User: What surface does this antibody Fv cover? The target is the FAD-binding FR-type domain from the electron transfer subunit of a probable Methanocaldococcus jannaschii dihydroorotate dehydrogenase B.

Target: EKPVICRIKEIIEESPTVKTFVVDKDFDFKPGQFAMLWLPGVDEKPFGFSSKNSFSVARVGEFTKKMHELKEGDIIGVRGPYGTYFEP

Starting Fv: VH: QVQLVQSGAEVKKPGSSVKVSCKASGGSISNQLISWVRQAPGQGLEWMGWILPIPGHTNYAQKFQGRVIITADESSNTAYMELNSLKSEDTAVYYCAKMDNGKAGSLSPLLTFYFDIWGQGTMVTVSS VL: DIVLTQTPLSLPVSLGDQASISCRSSQSLVYVDGNYSLHWYLQKPGQSPKLLIYKASNRFSGVPDRFSGSGSGTDFTLKISRVEAEDLGVYFCSQSLTDYAITFGAGTKLELK

Computed backbone of the complex, before any changes:
């Protein structure tokens, strides 16, 4: 129930409005599942997994703008996976 | 398939509270986002908020912040919406709905949410 | 909050007509790669809403191919190529872009002339 505390290892600028955050812990997930990303002192919102240890965030609102201010070495919390999935 | 069955109609006085239940069958709500949406007679749809039942994290529409409490009980597979300080303007059908997410590809991390399964609705009438 | 403006609010038709419903957003609903946070629902009289189209143009399971969605940026359209009696009701657009707060358009009532 507690978020897994992760340190950001790398931030990849995919485009002017999208960043990928690579963290120092791995997560198992199935296609279609999401994680809750927690910014300490701010809020927690759902995001898809871009890999076992990375999340891509489009800057589209106040939470995601704050996510885009993060730097390598910063701390976030991760919960999950959540959601339904489809298996072919 | 997941189905959402809501509690029965309620008649309430102004200033009171109402708590509507939404019981899921055919699947667990524990790892799903559940929204509450209302519709006043002859009006459109108005989103009130969602909950992720474990650990109970909520996101409320600004209009309802401070008056709505959305909760869930994993053991009974039921979500609840409580609306306080009722006014005649709160007369509406209240729906619960299961959220699903779309992605741009099989592993796309960017999400959008839509409501794929809706409860039958609960009429709440607020009258003096 | 993102405002969704639907036009027209009422659309009288004859069976067999093509129908076109507009949803305009107060800001762009684009994600990267051209995906849009814009969805369409139909509420038939006396029923709960049901999903028709997700991500602007994807038909939900069981939705007939006479329904199609299109649009980009701020301007989106739902089309029905040949209206049938079962298509009558109120159509709503919705979005979940900014911080996953959902808003709906006011609705478009598709009704017989």
């Amino acid at each position: 129930e507690k978020p897994v505390i992760c340190r950001i290892k790398e931030i990849i600028e995919e485009s002017p409005t999208v960043k990928t955050f690579v963290v120092d812990k791995d997560f198992d997930f199935k296609p279609g599942q999401f994680a809750m990303l927690w910014l300490p002192g701010v809020d927690e919102k759902p995001f898809g997994f871009s890999s076992k240890n990375s999340f891509s965030v489009a800057r589209v609102g106040e939470f995601t703008k704050k996510m885009h201010e993060l730097k390598e070495g910063d701390i976030i919390g991760v919960r999950g996976p959540y959601g339904t999935y489809f298996e072919p | 398939q997941v189905q959402l069955v809501q509690s029965g109609a309620e008649v309430k006085k102004p200033g009171s509270s109402v708590k509507v239940s939404c019981k899921a069958s055919g699947g667990s709500i524990s790892n799903q986002l559940i929204s509450w949406v209302r519709q006043a007679p002859g009006q459109g749809l108005e989103w009130m908020g969602w909950i992720l039942p474990i650990p109970g994290h909520t996101n409320y529409a600004q209009k309802f912040q401070g008056r709505v409490i959305i909760t869930a009980d994993e053991s009974s597979n039921t979500a609840y919406m409580e609306l306080n300080s009722l006014k005649s303007e709160d007369t509406a059908v209240y729906y619960c709905a299961k959220m699903d997410n779309g992605k741009a590809g099989s592993l796309s991390p960017l999400l959008t949410f839509y409501f794929d399964i809706w409860g039958q609705g609960t009429m709440v009438t607020v009258s003096s | 909050d993102i405002v969704l403006t639907q036009t027209p609010l009422s659309l009288p038709v004859s069976l067999g007509d093509q129908a076109s419903i507009s949803c305009r957003s107060s800001q762009s609903l684009v994600y990267v790669d051209g995906n849009y946070s814009l969805h369409w629902y139909l509420q038939k009289p006396g029923q709960s809403p049901k999903l028709l189209i997700y991500k602007a143009s994807n038909r939900f399971s069981g939705v007939p191919d006479r329904f199609s969605g299109s649009g980009s940026g701020t301007d989106f359209t739902l089309k029905i190529s040949r209206v049938e009696a079962e298509d009558l009701g109120v159509y709503f657009c919705s979005q979940s872009l900014t911080d996953y707060a959902i808003t709906f358009g006011a609705g478009t009532k598709l009704e017989l002339k």

Advisor: It covers a hydrophobic strand surface around target F34, M36 and P46, bordered by charged D43 to K45 and the segments V60 to F63 and Y82 to T84. Numbering is sequential along each chain. All structures and binding changes here are computed, not measured.

User: VH L111, in CDR-H3, rests against target F34, P46, F47 and G48. What would you expect from L to F at position 111?

Advisor: Binding is predicted to weaken. The ring reaches the same residues, but VH P109 loses its backbone hydrogen bond to target G48, among other shifts. The extra bulk may displace the loop.

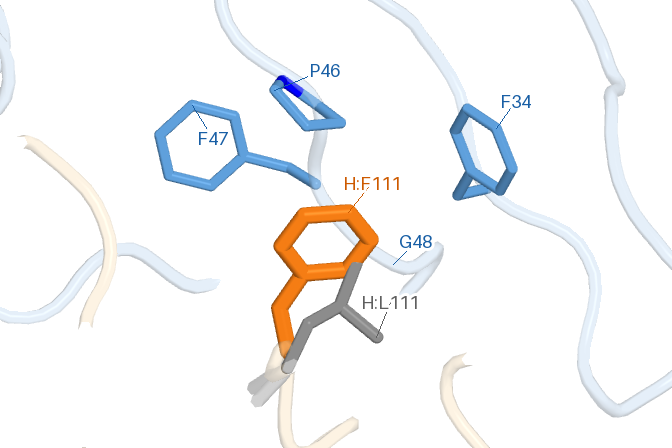
VH L to F at position 111 beside target F34 and P46 to G48, with the old side chain gray, the new orange and the target blue. Here and below, any dashes link polar atoms that lie close in one sampled model; the text follows the consensus of the predictions, so the two can differ.

User: Would I regret replacing that same leucine another way, L to P at position 111?

Advisor: Probably; predicted binding gets worse. Proline keeps target P46 and F47 but misses F34 and G48, and is likely too short to span the patch.

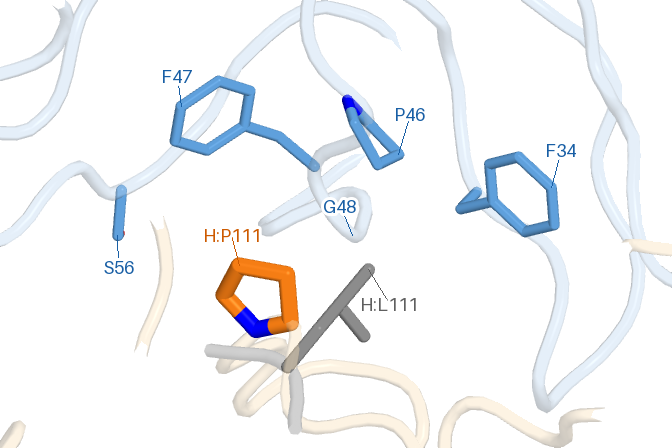
VH L to P at position 111, with target F34, P46 to G48 and S56.

User: Is binding gained or reduced with VH N to M at position 59, S to A at 106, L to I at 110 and L to S at 111? N59 hydrogen-bonds to target K45, S106 grazes P31 and G32, L110 grazes S56 and A58, and L111 covers the hydrophobic patch.

Advisor: Greatly reduced, in the prediction, and the Fv finds no reliable placement. A small polar serine plausibly leaves that patch unfilled, though any of the substitutions could contribute.

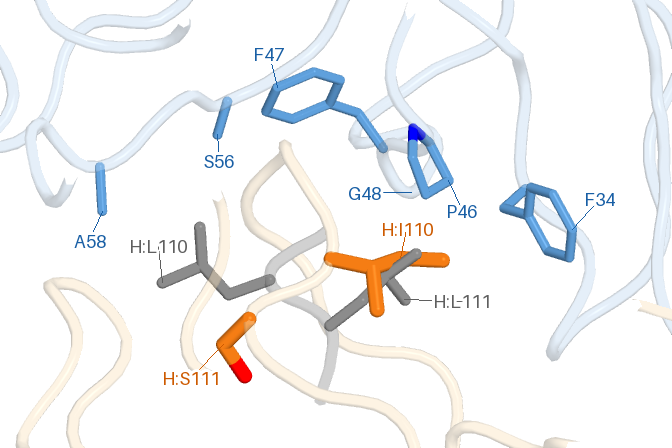
VH L to I at position 110 and L to S at 111, overlaid on the earlier pose near target F34, P46 and S56.

User: VH I54, in CDR-H2, hydrogen-bonds through its backbone to target Y82. What's the likely effect of I to A at position 54?

Advisor: A predicted gain, and this variant becomes the baseline. Alanine lies against Y82, while VH W50, L52 and P55 pick up target M36, F34 and Y82 respectively. A smaller side chain may let the loop settle closer.

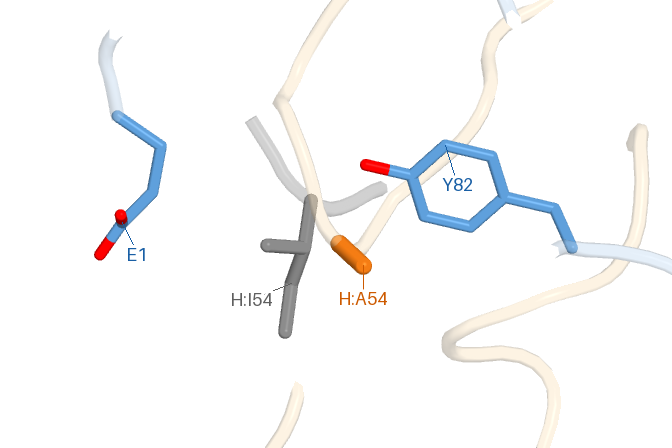
VH I to A at position 54, with target E1 and Y82.

User: What do you expect from VH A to R at position 104, L to K at 107 and L to V at 110, plus VL Y to R at 31? A104 has no lasting contact, L107 skims target P31, L110 lies along S56 to A58, and Y31 skims A58.

Advisor: A loss in modelled binding. VH R104 only brushes the target, and the other new residues hold no contact. Shortening VH 110 may matter, but so may the added positive charges.

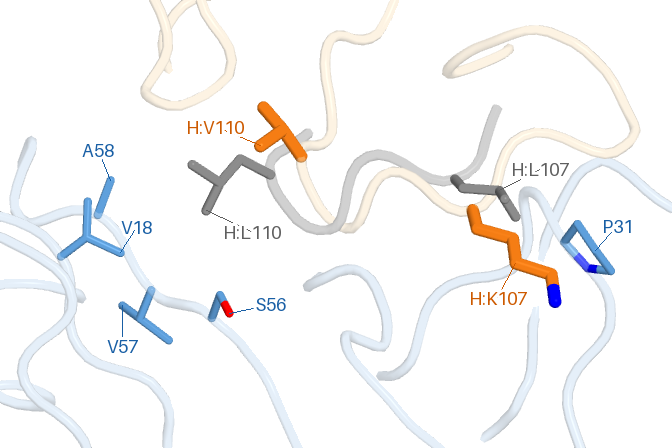
VH L to V at position 110 and L to K at 107, near target P31 and S56 to A58.

User: VH P55 touches target R79 and Y82. Would I regret P to Y at position 55?

Advisor: Not really; predicted binding is about the same. Tyrosine reaches target M36 and hydrogen-bonds to E44 and R79, but VH H57 loses E44 and W50 loses P46. The exchanges may cancel.

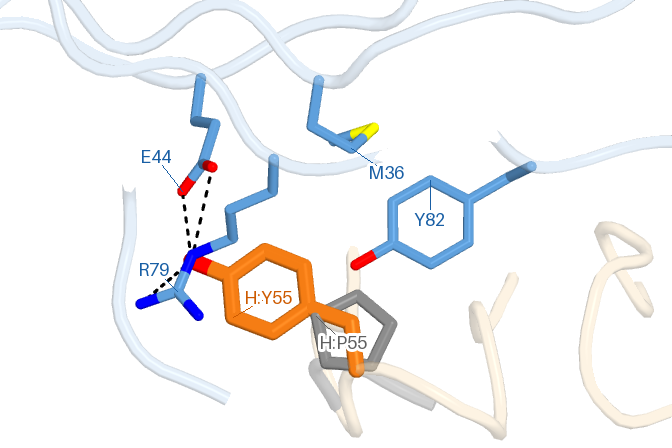
VH P to Y at position 55, with target M36, E44, R79 and Y82.

User: Is binding gained or reduced with VH N to S at position 31 and S to L at 106, plus VL T to N at 98 and Y to K at 100? N31 meets target Y82 and G83, S106 grazes P31 and G32, and T98 touches V60 and G61. Y100 covers K45 and P46, hydrogen-bonding to the P46 backbone.

Advisor: The model has it sharply reduced. VH S31 keeps its contacts, but VH L106 and VL N98 make only glancing ones. VL K100 trades its position on P46 for a salt bridge to target D43, and VH W50 loses M36 and P46. Uncovering that hydrophobic surface may be the cost.

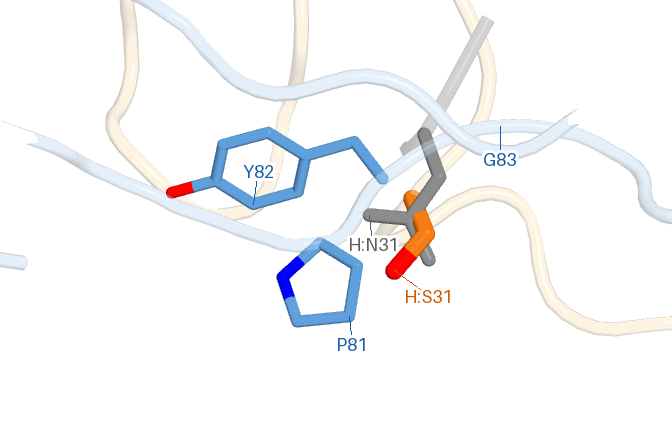
VH N to S at position 31, with target P81, Y82 and G83.

User: What's the likely effect of VH N to A at position 31, W to M at 50 and H to K at 57, plus VL Y to F at 100? N31 and Y100 sit as before, W50 covers target M36 and P46, and H57 touches M36 and bonds to the E44 backbone.

Advisor: A loss is expected. VH A31 keeps its contacts and K57 pairs with target D43, but M50 holds nothing, and VL F100 moves to G61. Losing both rings from P46 could be responsible, though nothing isolates that.

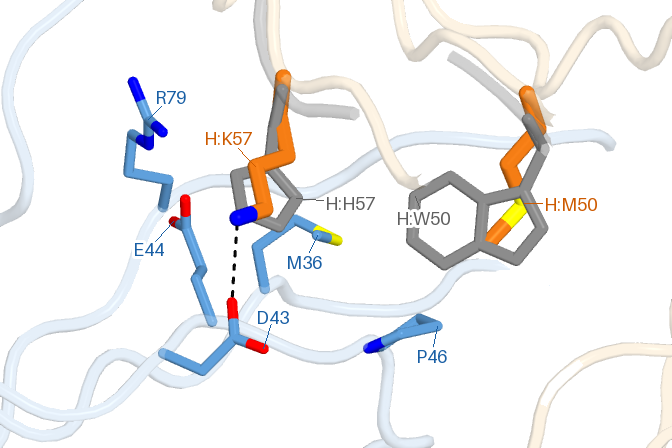
VH H to K at position 57 and W to M at 50, near target M36, D43, E44 and P46.

User: What about VH N to L at position 31, G to D at 105 and F to Q at 113, plus VL T to S at 98? N31 meets target Y82 and G83, G105 has no stable partner, F113 covers F34 and P46, and T98 touches V60 and G61.

Advisor: Predicted binding is much weaker, with the Fv docked differently. VH L31 meets target F34 and G83, and D105 bonds backbone to backbone with G48, while VH Q113 and VL S98 disengage. Polar glutamine may suit the hydrophobic patch poorly, but the altered pose obscures the cause.

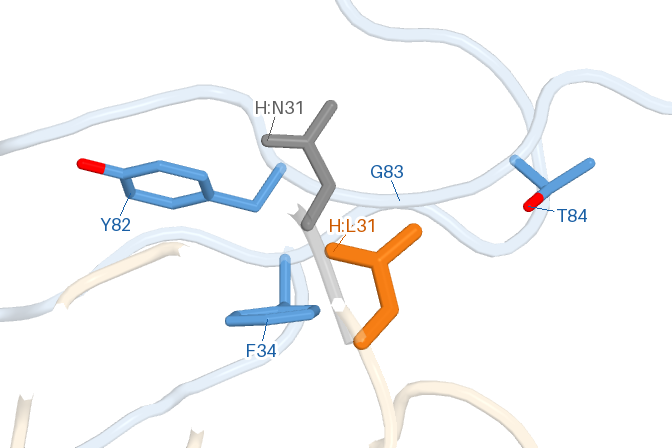
VH N to L at position 31, with target F34 and Y82 to T84.

User: VH L110 lies along target S56 to A58. Would I regret L to Y at position 110?

Advisor: No, predicted binding improves, and this becomes the baseline. Tyrosine keeps S56 and reaches target V18, although VH L33 loses F34. The broad ring may cover this strand surface better.

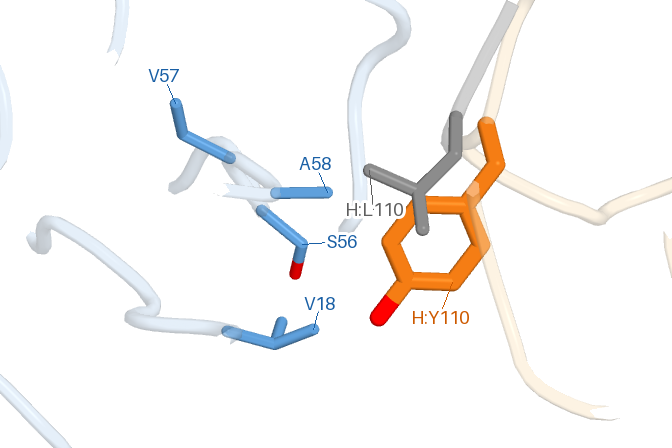
VH L to Y at position 110, with target V18 and S56 to A58.

User: VH L107 now leans on target P31. Is binding gained or reduced with L to N at position 107?

Advisor: Neither, by the prediction. Asparagine also rests on P31, suggesting that this contact needs no hydrophobic side chain.

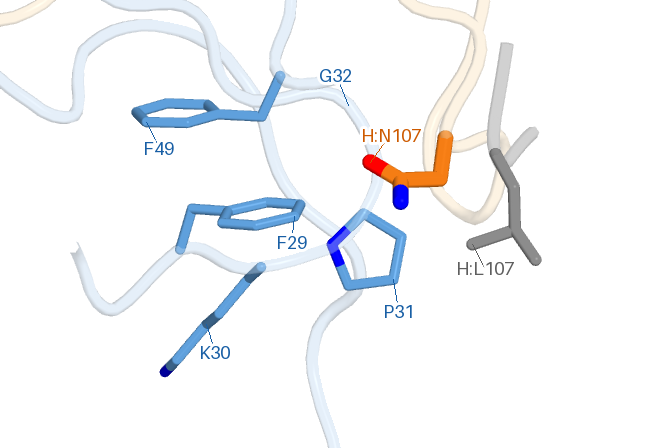
VH L to N at position 107, with target F29 to G32 and F49.

User: VL T98, in CDR-L3, touches target V60 and G61. What's the likely effect of T to V at position 98?

Advisor: No real change is predicted. The similarly shaped valine only skims V60 to E62, so threonine's hydroxyl seems to add little.

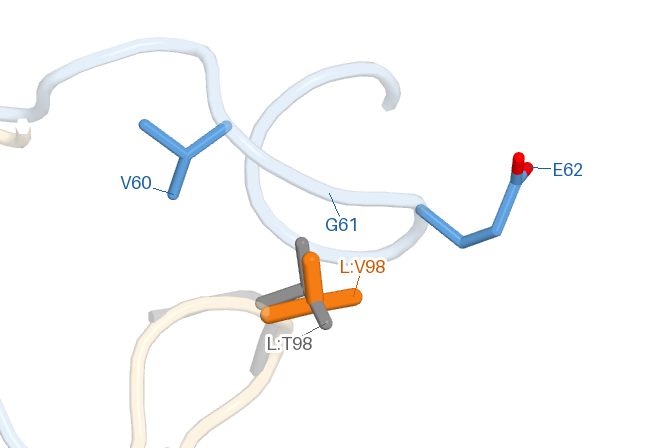
VL T to V at position 98, with target V60, G61 and E62.

User: What do you expect from VH H to K at position 57, K to N at 103 and Y to V at 114, plus VL Y to H at 100? H57 meets target M36 and E44, K103 touches G32, Y114 has no regular contact, and Y100 spans K45 to F47.

Advisor: Binding is predicted to strengthen, making this the baseline. VH K57 forms a salt bridge with target D43, VL H100 hydrogen-bonds to the V60 backbone, and VL D99 adds a bond to the T64 backbone. VH N103 and V114 make no lasting contact. Lysine suits the acidic edge, but the same bridge appears in an earlier variant predicted to bind less well, so no single substitution earns the credit.

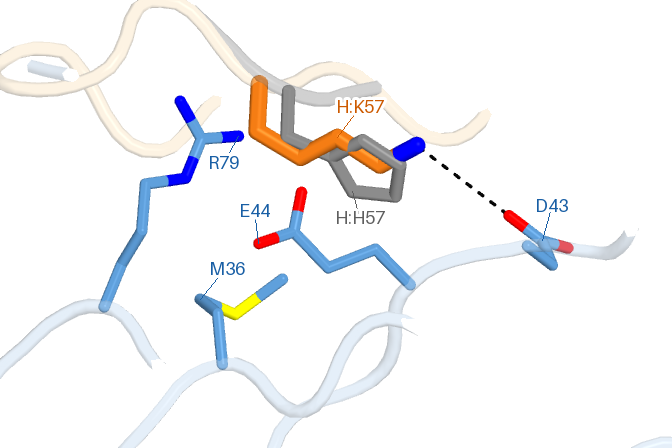
VH H to K at position 57, with target M36, D43, E44 and R79.

User: VH P55 still touches target R79 and Y82. Would I regret P to F at position 55?

Advisor: Not really; computed binding hardly moves. Phenylalanine keeps both and adds target M36 and E44. As with tyrosine, extra contact brings no clear benefit, and the contacts don't show why.

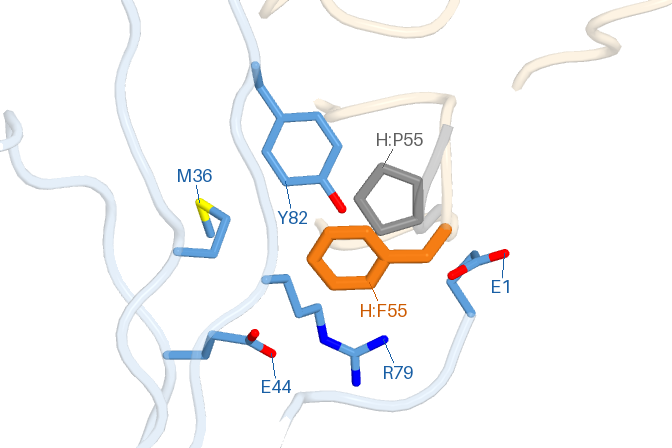
VH P to F at position 55, with target M36, E44, R79 and Y82.

User: VH N31 rests on target Y82 and bonds backbone to backbone with G83. Is binding gained or reduced with N to P at position 31?

Advisor: Neither; it's predicted to stay about level. Proline loses Y82 but keeps the G83 bond, which evidently doesn't need asparagine's side chain.

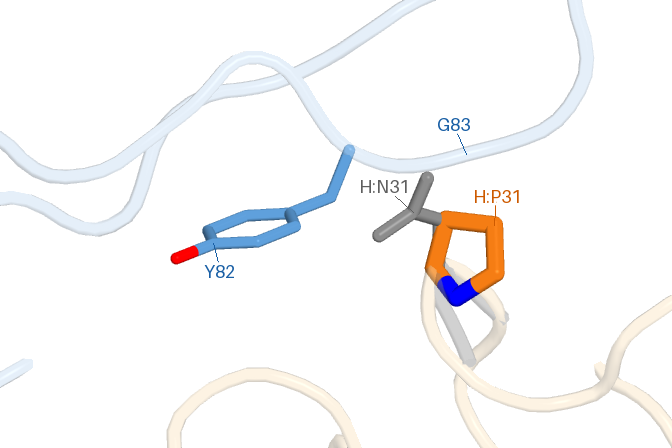
VH N to P at position 31, with target Y82 and G83.

User: Which design is best overall, and what does this target want?

Advisor: The best carries VH I to A at position 54, H to K at 57, K to N at 103, L to Y at 110 and Y to V at 114, plus VL Y to H at 100. Its interface is confidently modelled, and its predicted binding is far better than at the start.

Final Fv: VH: QVQLVQSGAEVKKPGSSVKVSCKASGGSISNQLISWVRQAPGQGLEWMGWILPAPGKTNYAQKFQGRVIITADESSNTAYMELNSLKSEDTAVYYCAKMDNGNAGSLSPYLTFVFDIWGQGTMVTVSS VL: DIVLTQTPLSLPVSLGDQASISCRSSQSLVYVDGNYSLHWYLQKPGQSPKLLIYKASNRFSGVPDRFSGSGSGTDFTLKISRVEAEDLGVYFCSQSLTDHAITFGAGTKLELK

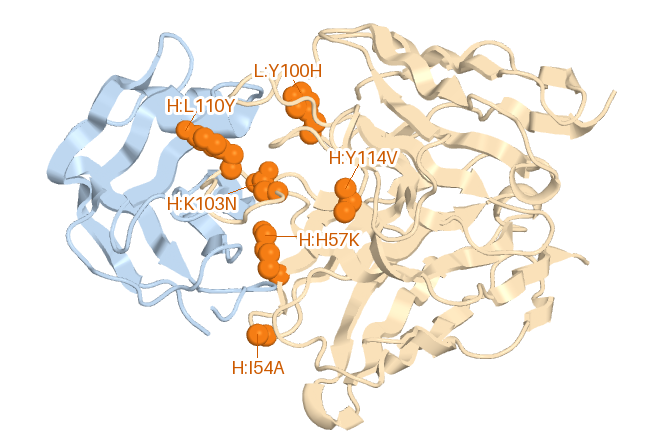
The final complex, with the target pale blue, the binder pale orange and changed side chains as orange spheres.

The predictions favor hydrophobic cover over target F34, M36 and P46 to G48. Leucine fits VH 111 better than phenylalanine or proline, supported by VH L33, W50, L52 and F113. They also favor small alanine at VH 54 and tyrosine at VH 110, beside target S56.

Around that core, the best model has hydrogen bonds from VH 31 to target G83, VH P109 to G48 and VL D99 to E62 through T64. VH K57 facing target D43 and VL H100 by V60 are favored only as part of a combination. VH 31, 55 and 107 and VL 98 tolerate the single substitutions tried. Avoid polar residues at VH 111 or 113 and removing VH W50, though those warnings rest on variants with several substitutions.